# Mutating a minibinder against an Alkalispirochaeta nucleotidyltransferase

The target is a predicted nucleotidyltransferase from Alkalispirochaeta, or possibly one domain of it.

Target sequence: MPAFKRSTRHVDIEPAIHYSARMLRARDSHRDSHNTQAMHQKIRDAVTAELATDQRILAIYLLGSAASGRLRADSDIDIAIMTQPGIHISELDRAQIAAALSYRLGRQVDLGMLSSRNLVYANEVLHTGIQLYSRDPGAAALYAANLLGLYLEFNEGRQEILNAYTI

Starting binder: MSSDELSERIRNIIAILEAARAYVQALQDGPDPSDEEMRRYGMTEADIARSRRAFRRNPGKIKRKLSEVIANLERQLAKLRRKLAAR

Predicted structure:
């Protein structure tokens, strides 16, 4: 009865590769997680200081590289504002808000409006974003649910057009 | 994606999901939302007109759309939870 050869497809390179990657990933993951939470809190504090007294604003979201913890020194901070229903923030006010936040944070803030006027953007923000602030969390969540419903209706219309052209 | 980002995204999705579920429950045997309620939820007059056309053709459309939102969010939540568990 031969004790004999193991499968030749069994090459044990994985442990060495995983060890090095695991060691680097473990150190970077711990540092990145702590840095990400600190960055989120710094942005949350700036947003609250500038905007929590603004009654027009229902909620504020962080998205992009800052939300994902991949913010580089030259990256913009992407923020979306949800207003109270039916409330409009002028282009001048948006520019002033973005400038004030940019000054506090030491880097450019790119400011978008979360509303039914751009449902593709709203869908992206609500699925991938982090809520930094809300004046009324229940109202904001309900508004978000309705924006997602409007997006689905919008997307149905696009699919009907696309299907008509592919026949 | 970091564990902190995953946890924050999960929290946001749960909040929307809970609000949508409560709204569907409130609509269970009642009428579709009034125009005033839709304005409160951020709908423009064009959005309301589109929704009213849908109501006339397909009663209960808002409840069905919110149910579809719930299903999509449940799928996304399951995906995010798997990513968090794998870390």
């Amino acid at each position: 009865m031969p004790a004999f050869k193991r499968s030749t497809r069994h090459v044990d390179i994985e442990p060495a590769i995983h060890y090095s990657a695991r060691m680097l990933r473990a150190r970077d993951s711990h540092r990145d997680s702590h840095n990400t939470q600190a960055m989120h809190q710094k942005i949350r504090d700036a947003v609250t200081a500038e905007l929590a007294t603004d009654q027009r604003i229902l909620a504020i979201y962080l998205l992009g590289s800052a939300a994902s913890g991949r913010l580089r020194a030259d990256s913009d901070i992407d923020i979306a504002i949800m207003t109270q229903p039916g409330i409009h923030i002028s282009e001048l006010d948006r520019a002033q808000i973005a400038a004030a936040l940019s000054y506090r944070l030491g880097r450019q803030v790119d400011l978008g409006m979360l509303s039914s006027r751009n449902l593709v953007y709203a869908n992206e923000v609500l699925h991938t974003g982090i809520q930094l602030y809300s004046r009324d969390p229940g109202a904001a969540a309900l508004y978000a649910a309705n924006l997602l419903g409007l997006y689905l209706e919008f997307n149905e219309g696009r699919q009907e057009i696309l299907n008509a052209y592919t026949i | 994606m970091s564990s902190d980002e995953l946890s924050e995204r999960i929290r946001n999705i749960i909040a929307i999901l809970e609000a949508a579920r409560a709204y569907v429950q409130a609509l269970q045997d009642g009428p579709d939302p009034s125009d005033e309620e839709m304005r409160r939820y951020g709908m423009t007059e064009a959005d309301i007109a589109r929704s009213r056309r849908a109501f006339r053709r397909n009663p209960g459309k808002i409840k069905r759309k919110l149910s579809e939102v719930i299903a999509n969010l449940e799928r996304q939540l399951a995906k995010l939870r798997r990513k968090l568990a794998a870390r």

All structures and binding effects here are computed rather than measured, so they may be mistaken.

1. Would the binder mutations Arg9Lys and Asp47Leu be expected to raise or lower binding relative to the starting design, our first incumbent? Lower it, most likely. Lys9 still lies against the target's Thr128, but its hydrogen bond moves from the backbone of His127 to that of Thr128. Leu47 cannot make the aspartate's hydrogen bond to target Ser116, and it leaves Leu150 too. Either mutation could be responsible.

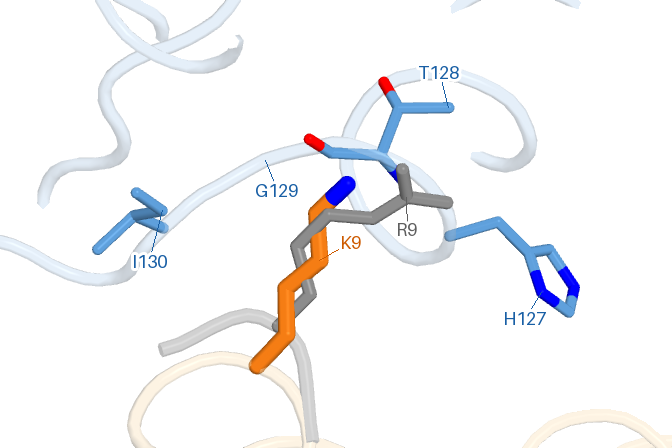
Arg9Lys beside target His127 to Ile130, with the old side chain gray, the new one orange and target residues blue. In every panel, a dashed line is a polar contact in that particular model; the discussion ignores those that don't recur across predictions.

2. Is the Ser51Thr, Leu73Val variant predicted to bind more strongly? No, it appears to bind far more weakly. Binder position 51 has no lasting target contact with either side chain. Leu73, in the fourth helix, rests on the target's Leu148, which the shorter valine hardly reaches. That is a plausible cause, though the first helix also loses contacts.

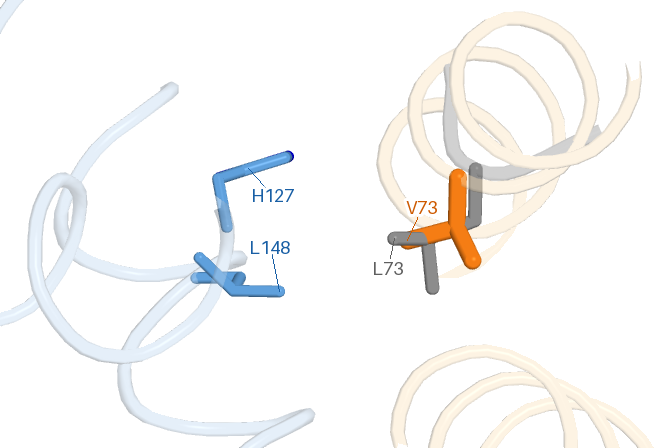
Leu73Val near target His127 and Leu148.

3. Is a variant with Asp4Leu, Tyr23Asn and Gln76His worth pursuing? No, it is predicted to bind worse. Leu4 trades a hydrogen bond to the target's Ser33 for packing against Thr36 and Gln37. Asn23 still touches target Leu142, as the tyrosine did. His76 stays against target His127 but lacks the glutamine's hydrogen bonds to its side chain and backbone.

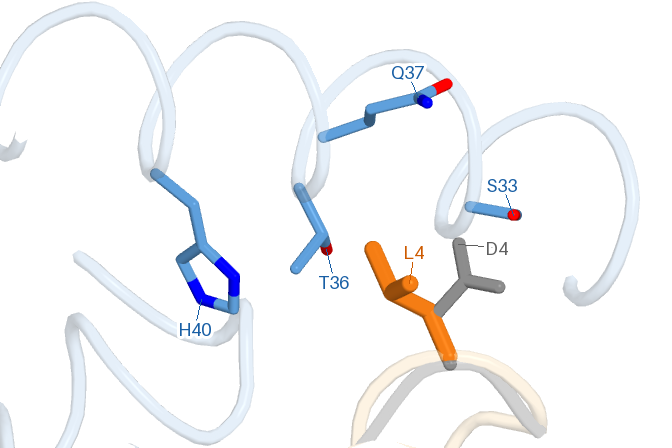
Asp4Leu with target Ser33, Thr36, Gln37 and His40.

4. Do Tyr23Asn and Gln76His by themselves clear the bar set by the incumbent? No, their predicted binding falls far short. Asn23 adds a hydrogen bond to the target's Asn146, but His76 again makes none to His127. The same pair did less harm in step 3, which suggests that Leu4 softened the loss there.

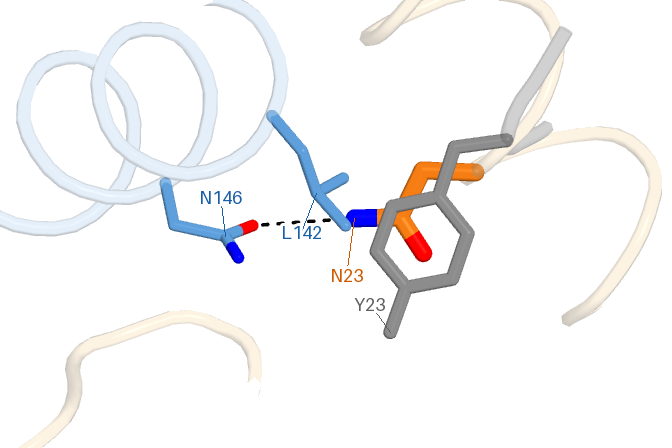
Tyr23Asn beside target Leu142 and Asn146.

5. Do Arg9Lys, Lys65Arg and Leu66Tyr tend to improve or spoil binding? They improve it in the prediction, and this variant becomes the incumbent. Lys9 now hydrogen bonds to the backbone of target Leu126 and Gly129. Arg65 keeps the lysine's salt bridge to target Glu156, adds one to Glu153 and lies along Leu152. Where leucine only grazed the target, Tyr66 settles against Asn146 and Gly149, a glycine that leaves room for a ring. Lys9 also featured in the loss at step 1, so the fourth-helix mutations are tempting explanations, but neither is isolated.

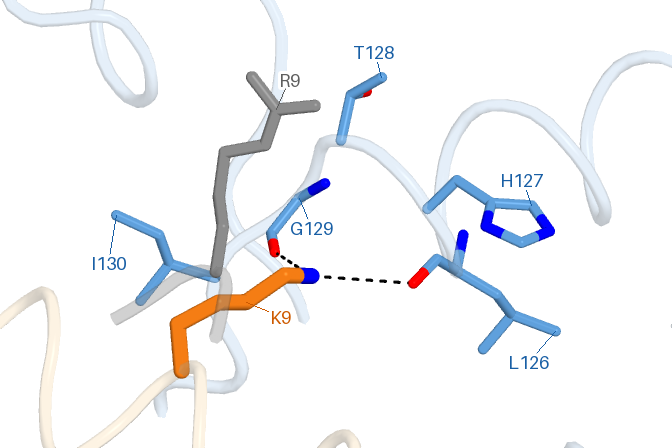
Arg9Lys alongside target Leu126 through Ile130.

6. Should we expect Arg39Lys and Val69Gln to raise or lower binding? Lower it, most likely. Binder residue 39 only brushes the target's Pro85 either way. Gln69 keeps the valine's contacts with target Leu148 and Leu152 and adds a hydrogen bond to the Ala145 backbone, but the binder's Leu73 loses Leu148. A longer, polar side chain may sit poorly in this greasy patch.

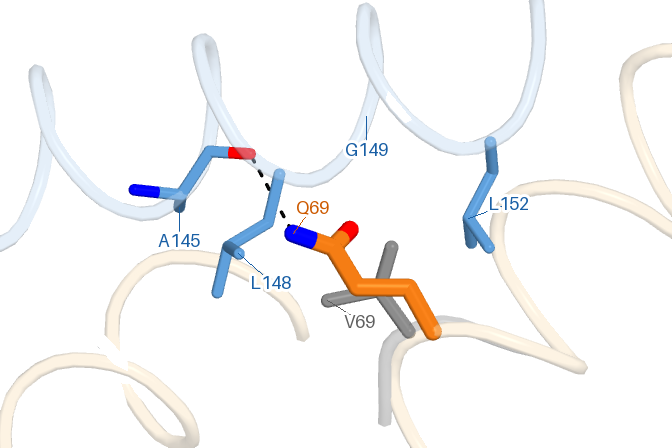
Val69Gln among target Ala145, Leu148, Gly149 and Leu152.

7. Is binding predicted to be stronger with Arg65Leu and Tyr66Leu? No, it appears weaker. Leu65 still covers the target's Leu152 and Glu153, but has no charge to pair with the glutamates. Leu66 gives up the ring's contacts with target Asn146 and Gly149, and the binder's Lys9 loses its backbone hydrogen bonds. This supports the value of Arg65 and Tyr66 as a pair.

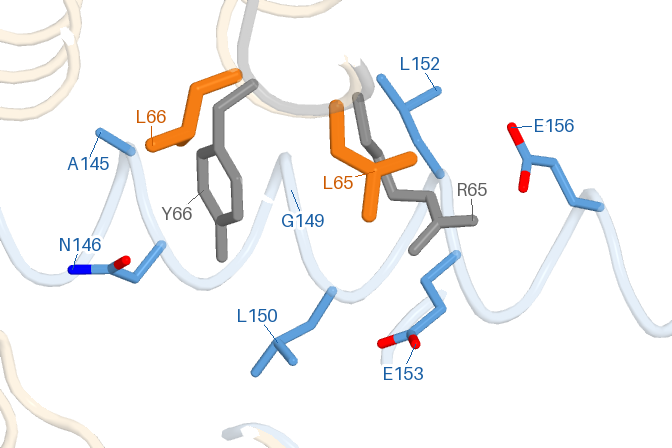
Arg65Leu and Tyr66Leu facing the target from Ala145 to Glu156.

8. Are Arg50Lys and Tyr66Ser worth pursuing for binding? No, the modelled binding is worse. The binder's Arg50 leans on target Glu153, whereas lysine finds no consistent partner. Ser66 loses the tyrosine's contacts with target Asn146 and Gly149, probably because it is too short to span the gap.

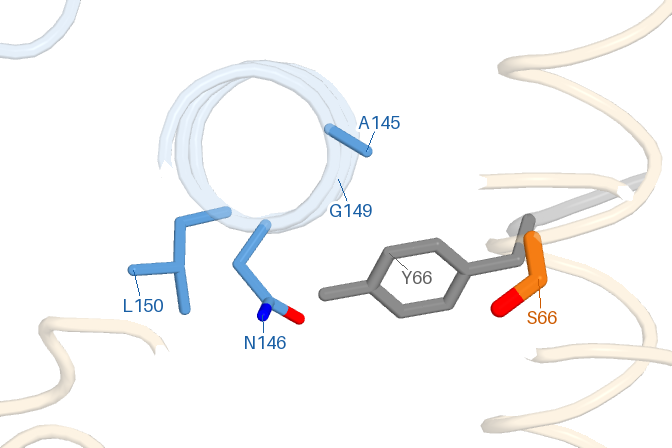
Tyr66Ser near target Ala145, Asn146, Gly149 and Leu150.

9. We want something at least as good as the incumbent, so does the Ala20Tyr, Gly42Ile, Tyr66His variant qualify? No, it is predicted to fall far short. Tyr20 reaches the target's Ala145, and Ile42, in a binder loop, meets Pro85, Ala139 and Tyr143, where the old residues had only glancing contact. His66, however, has no stable hold on the target. Losing the tyrosine may matter, as may the added bulk or the loss of a flexible loop glycine.

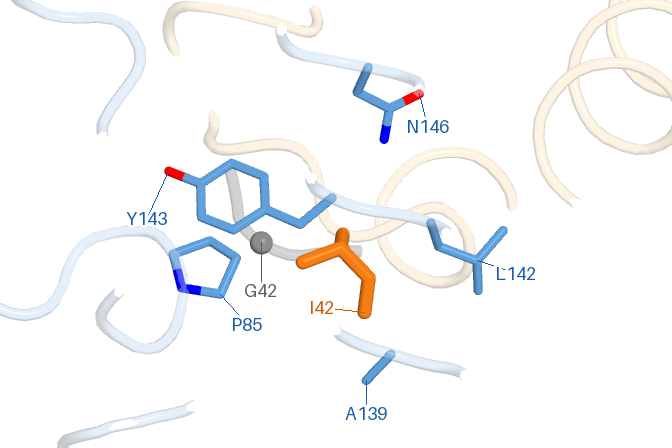
Gly42Ile with target Pro85, Ala139, Leu142, Tyr143 and Asn146.

10. What do Glu5Asp and Ala15Leu tend to do to binding? They improve the predicted binding, giving a new incumbent. In the first helix, Asp5 keeps the hydrogen bond to the target's His40 while its packing shifts from that histidine to Ile130. The neighboring Asp4 gains a hydrogen bond to target Gln37. Leu15 only skims target Pro137 and Ala141, much as alanine skimmed Ala141. The shorter acid may seat the helix better, although leucine could also contribute.

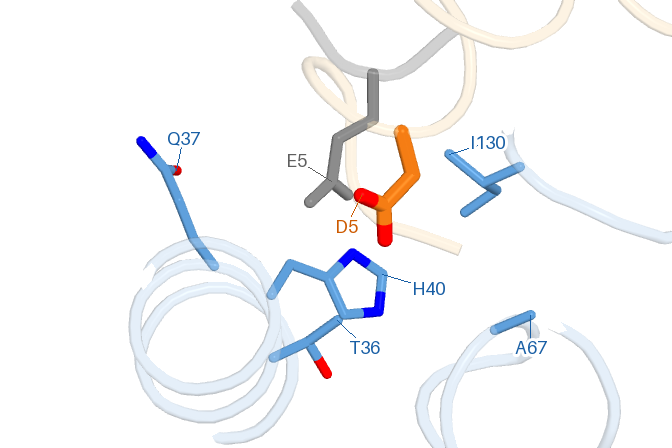
Glu5Asp with target Thr36, Gln37, His40, Ala67 and Ile130.

11. Would Leu73Phe and Gln76Arg be expected to move binding up or down? Down, most likely. Phe73 keeps the target's Leu148 and extends to His127. Arg76 retains the hydrogen bond to the His127 backbone but loses the glutamine's bond and packing with the side chain, and the binder's Lys9 stops resting against that histidine. Two larger residues may crowd this spot.

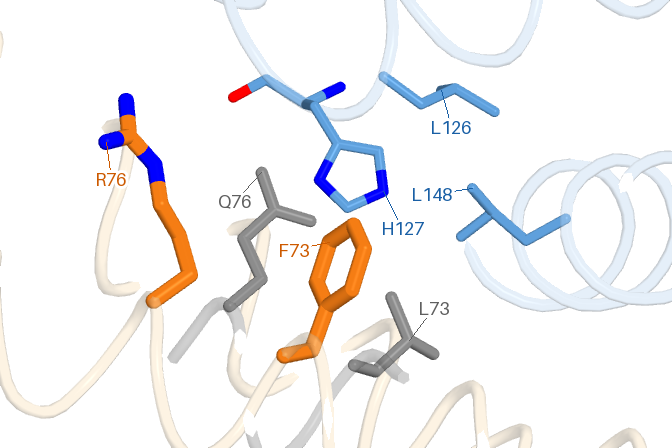
Leu73Phe and Gln76Arg around target Leu126, His127 and Leu148.

12. Does the Tyr41His, Lys61Arg, Gln76Asp variant look like a stronger binder? No, it is computed to be weaker. In the second helix, His41 keeps the contact with target Leu142 and the main-chain hydrogen bond to Asn146, but loses the tyrosine's packing against Asn146. Arg61 preserves the salt bridge to target Glu156. Asp76 bonds to the side chain of target His127 but no longer to its backbone, which the binder's Lys9 also releases.

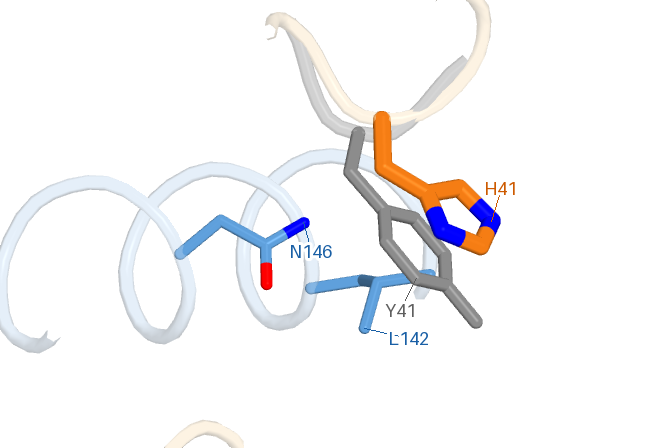
Tyr41His beside target Leu142 and Asn146.

13. Is there reason to pursue Ser2Thr, Ser7Arg and Lys61Arg? Not for binding, which is predicted to stay about the same, so the incumbent remains. Thr2 fits against the target's Ser33, Thr36 and Gln37, where serine hardly touched Ser33. Binder position 7 stays off the interface, and Arg61 pairs with target Glu156 as lysine did. Arg61 therefore seems an unlikely culprit in step 12.

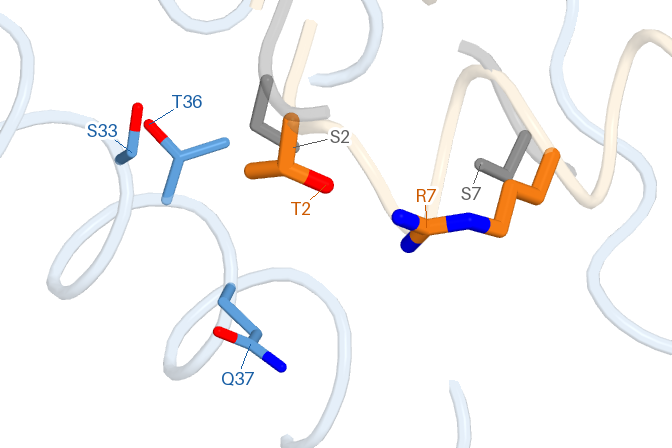
Ser2Thr and Ser7Arg, with target Ser33, Thr36 and Gln37.

14. Can Met1Tyr, Ile16Leu and Ala19Ile at least match the incumbent? No, the prediction falls far below it. Tyr1 gains a firmer contact with the target's Ser68, and Ile19 touches Ala141 and Leu142 as alanine did. But Leu16 keeps only Ala141 of the isoleucine's partners, losing Ala144 and Ala145. The whole binder shifts, and its Lys9 loses part of its grip. Extra bulk at 19 or a different shape at 16 may disturb the close fit between helices.

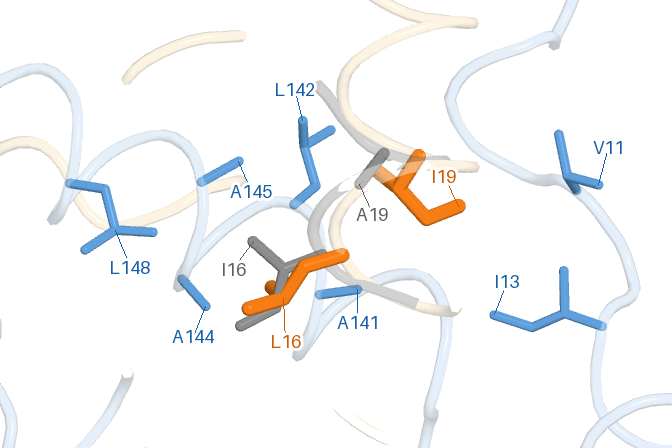
Ala19Ile and Ile16Leu near target Ala141, Leu142, Ala144 and Ala145, with the old binder laid onto the new pose.

15. Do Ile16Val and Gly42Asp tend to help or hurt? They hurt the modelled binding. Val16 touches the same target alanines, 141, 144 and 145, while Asp42 is left with only a faint contact to target Tyr143. The binder's Tyr66 slips from target Gly149 toward Ala145. These changes offer no clear explanation, though valine may fill the space less well and the loop may prefer glycine.

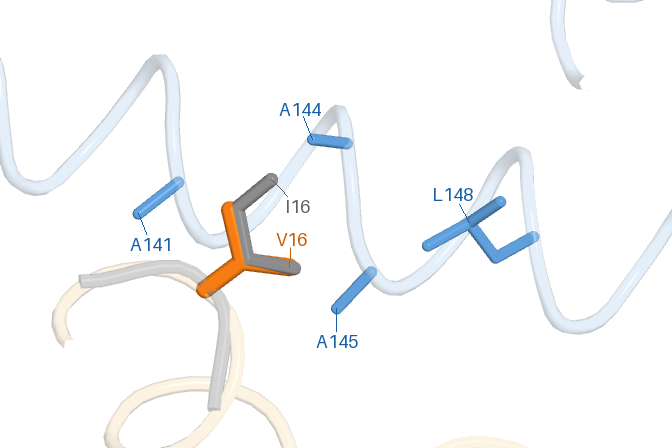
Ile16Val against target Ala141, Ala144, Ala145 and Leu148.

16. Are Met1Trp and Lys9Gln likely to raise or lower binding? Lower it, by the prediction. Trp1 lies against the target's Ala67 and Ser68, which methionine only brushed. Lys9 hydrogen bonds to the backbone of target Leu126, His127 and Gly129, whereas Gln9 bonds to that of Thr128 instead. The binder's Gln76 also loses its bond to the His127 side chain. Lysine's charged tip probably suits the backbone carbonyls at this helix end better than a neutral amide does.

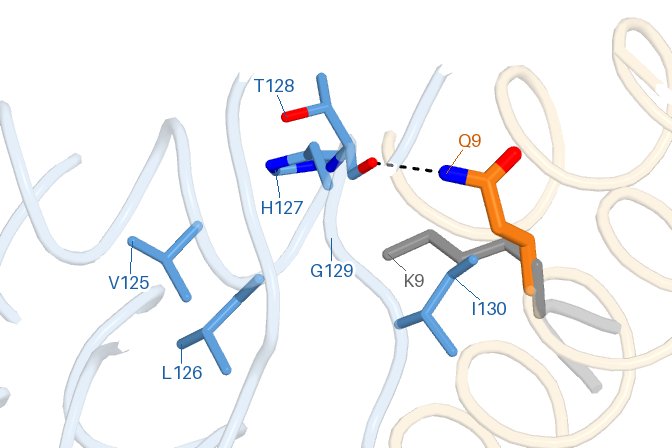
Lys9Gln beside target Val125 through Ile130.

17. Is the Ser2Thr, Glu37Leu variant predicted to bind more strongly? Yes, it appears to, and it becomes the incumbent. Thr2 nestles against the target's Thr36 and Gln37. The binder's residue 37 makes no sustained target contact before or after, yet its Tyr23 and Met43 now meet target Leu142, and its Tyr41 reaches Gly138. Since Thr2 brought no net gain in step 13, Leu37 may be helping indirectly, perhaps by settling the second helix.

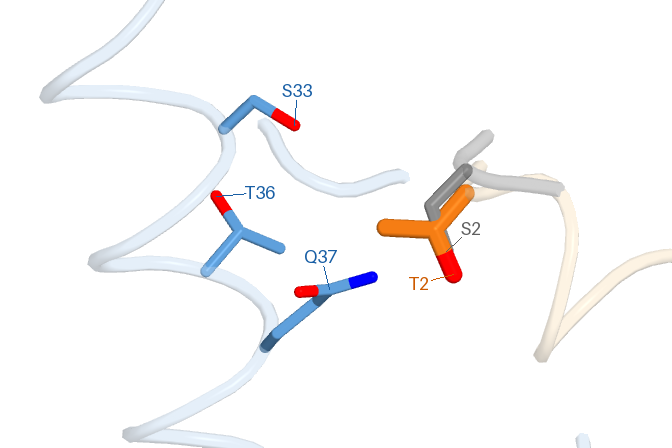
Ser2Thr with target Ser33, Thr36 and Gln37.

18. Does a variant with Ser7Arg, Gln76Asp and Leu77Ile meet the incumbent's standard? Yes, it roughly matches it in predicted binding, without replacing it. Binder positions 7 and 77 stay clear of the target. Asp76 again keeps just the side-chain hydrogen bond to target His127. Its tolerance here makes Tyr41His the likelier cause of the loss in step 12, although the backgrounds differ.

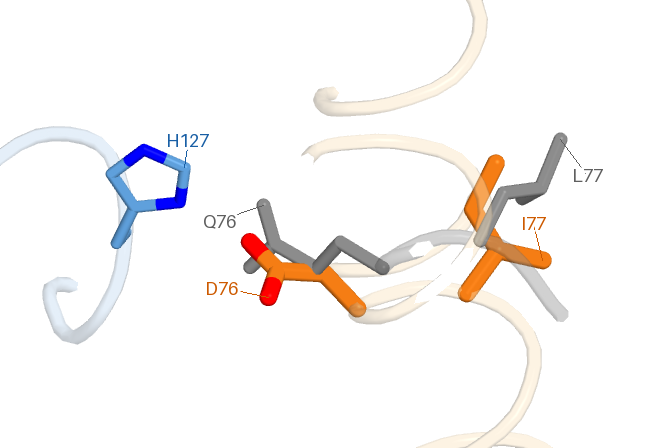
Gln76Asp and Leu77Ile, with target His127.

The best design is the one from step 17, which is predicted to bind far better than the start and has a confidently modelled interface. It carries Ser2Thr, Glu5Asp, Arg9Lys, Ala15Leu, Glu37Leu, Lys65Arg and Leu66Tyr.

Final binder: MTSDDLSEKIRNIILILEAARAYVQALQDGPDPSDELMRRYGMTEADIARSRRAFRRNPGKIKRRYSEVIANLERQLAKLRRKLAAR

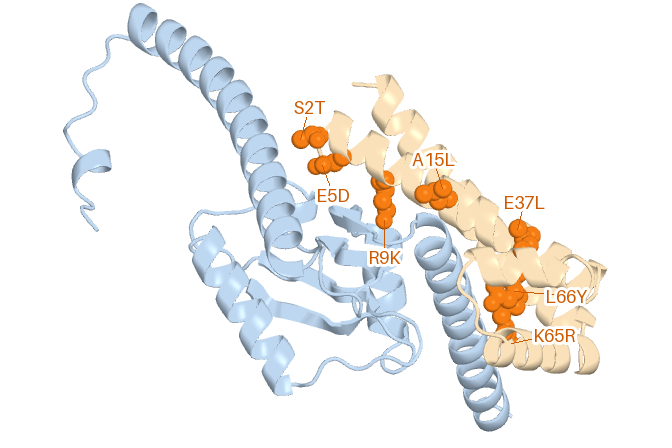
The final complex, with the target pale blue, the binder pale orange and side chains that differ from the start as orange spheres.

So what does this target want? Most mutations came in groups, so preferences at single positions are inferences. Along the target helix from Ala141 to Leu152, the predictions favor a close, mostly nonpolar fit: binder Ile16 and a small Ala19 against the alanines, Tyr23, Tyr41 and Met43 around Leu142, and Val69 and Leu73 over Leu148. They favor tyrosine at binder position 66, against target Asn146, and positive charges at 61 and 65, facing Glu153 and Glu156.

At the polar sites, they favor binder Lys9 for the target backbone from Leu126 to Gly129, and Asp5 for His40. Position 76 does best with a side chain that hydrogen bonds to the ring of target His127, with glutamine retained and aspartate tolerated in one setting.

The predictions argue against replacing the binder's Gly42 or Tyr66, reshaping Ile16 or Leu73, enlarging Ala19, or making Val69 polar. Extra contacts alone are a poor guide, since several variants gained them and still fell in predicted binding.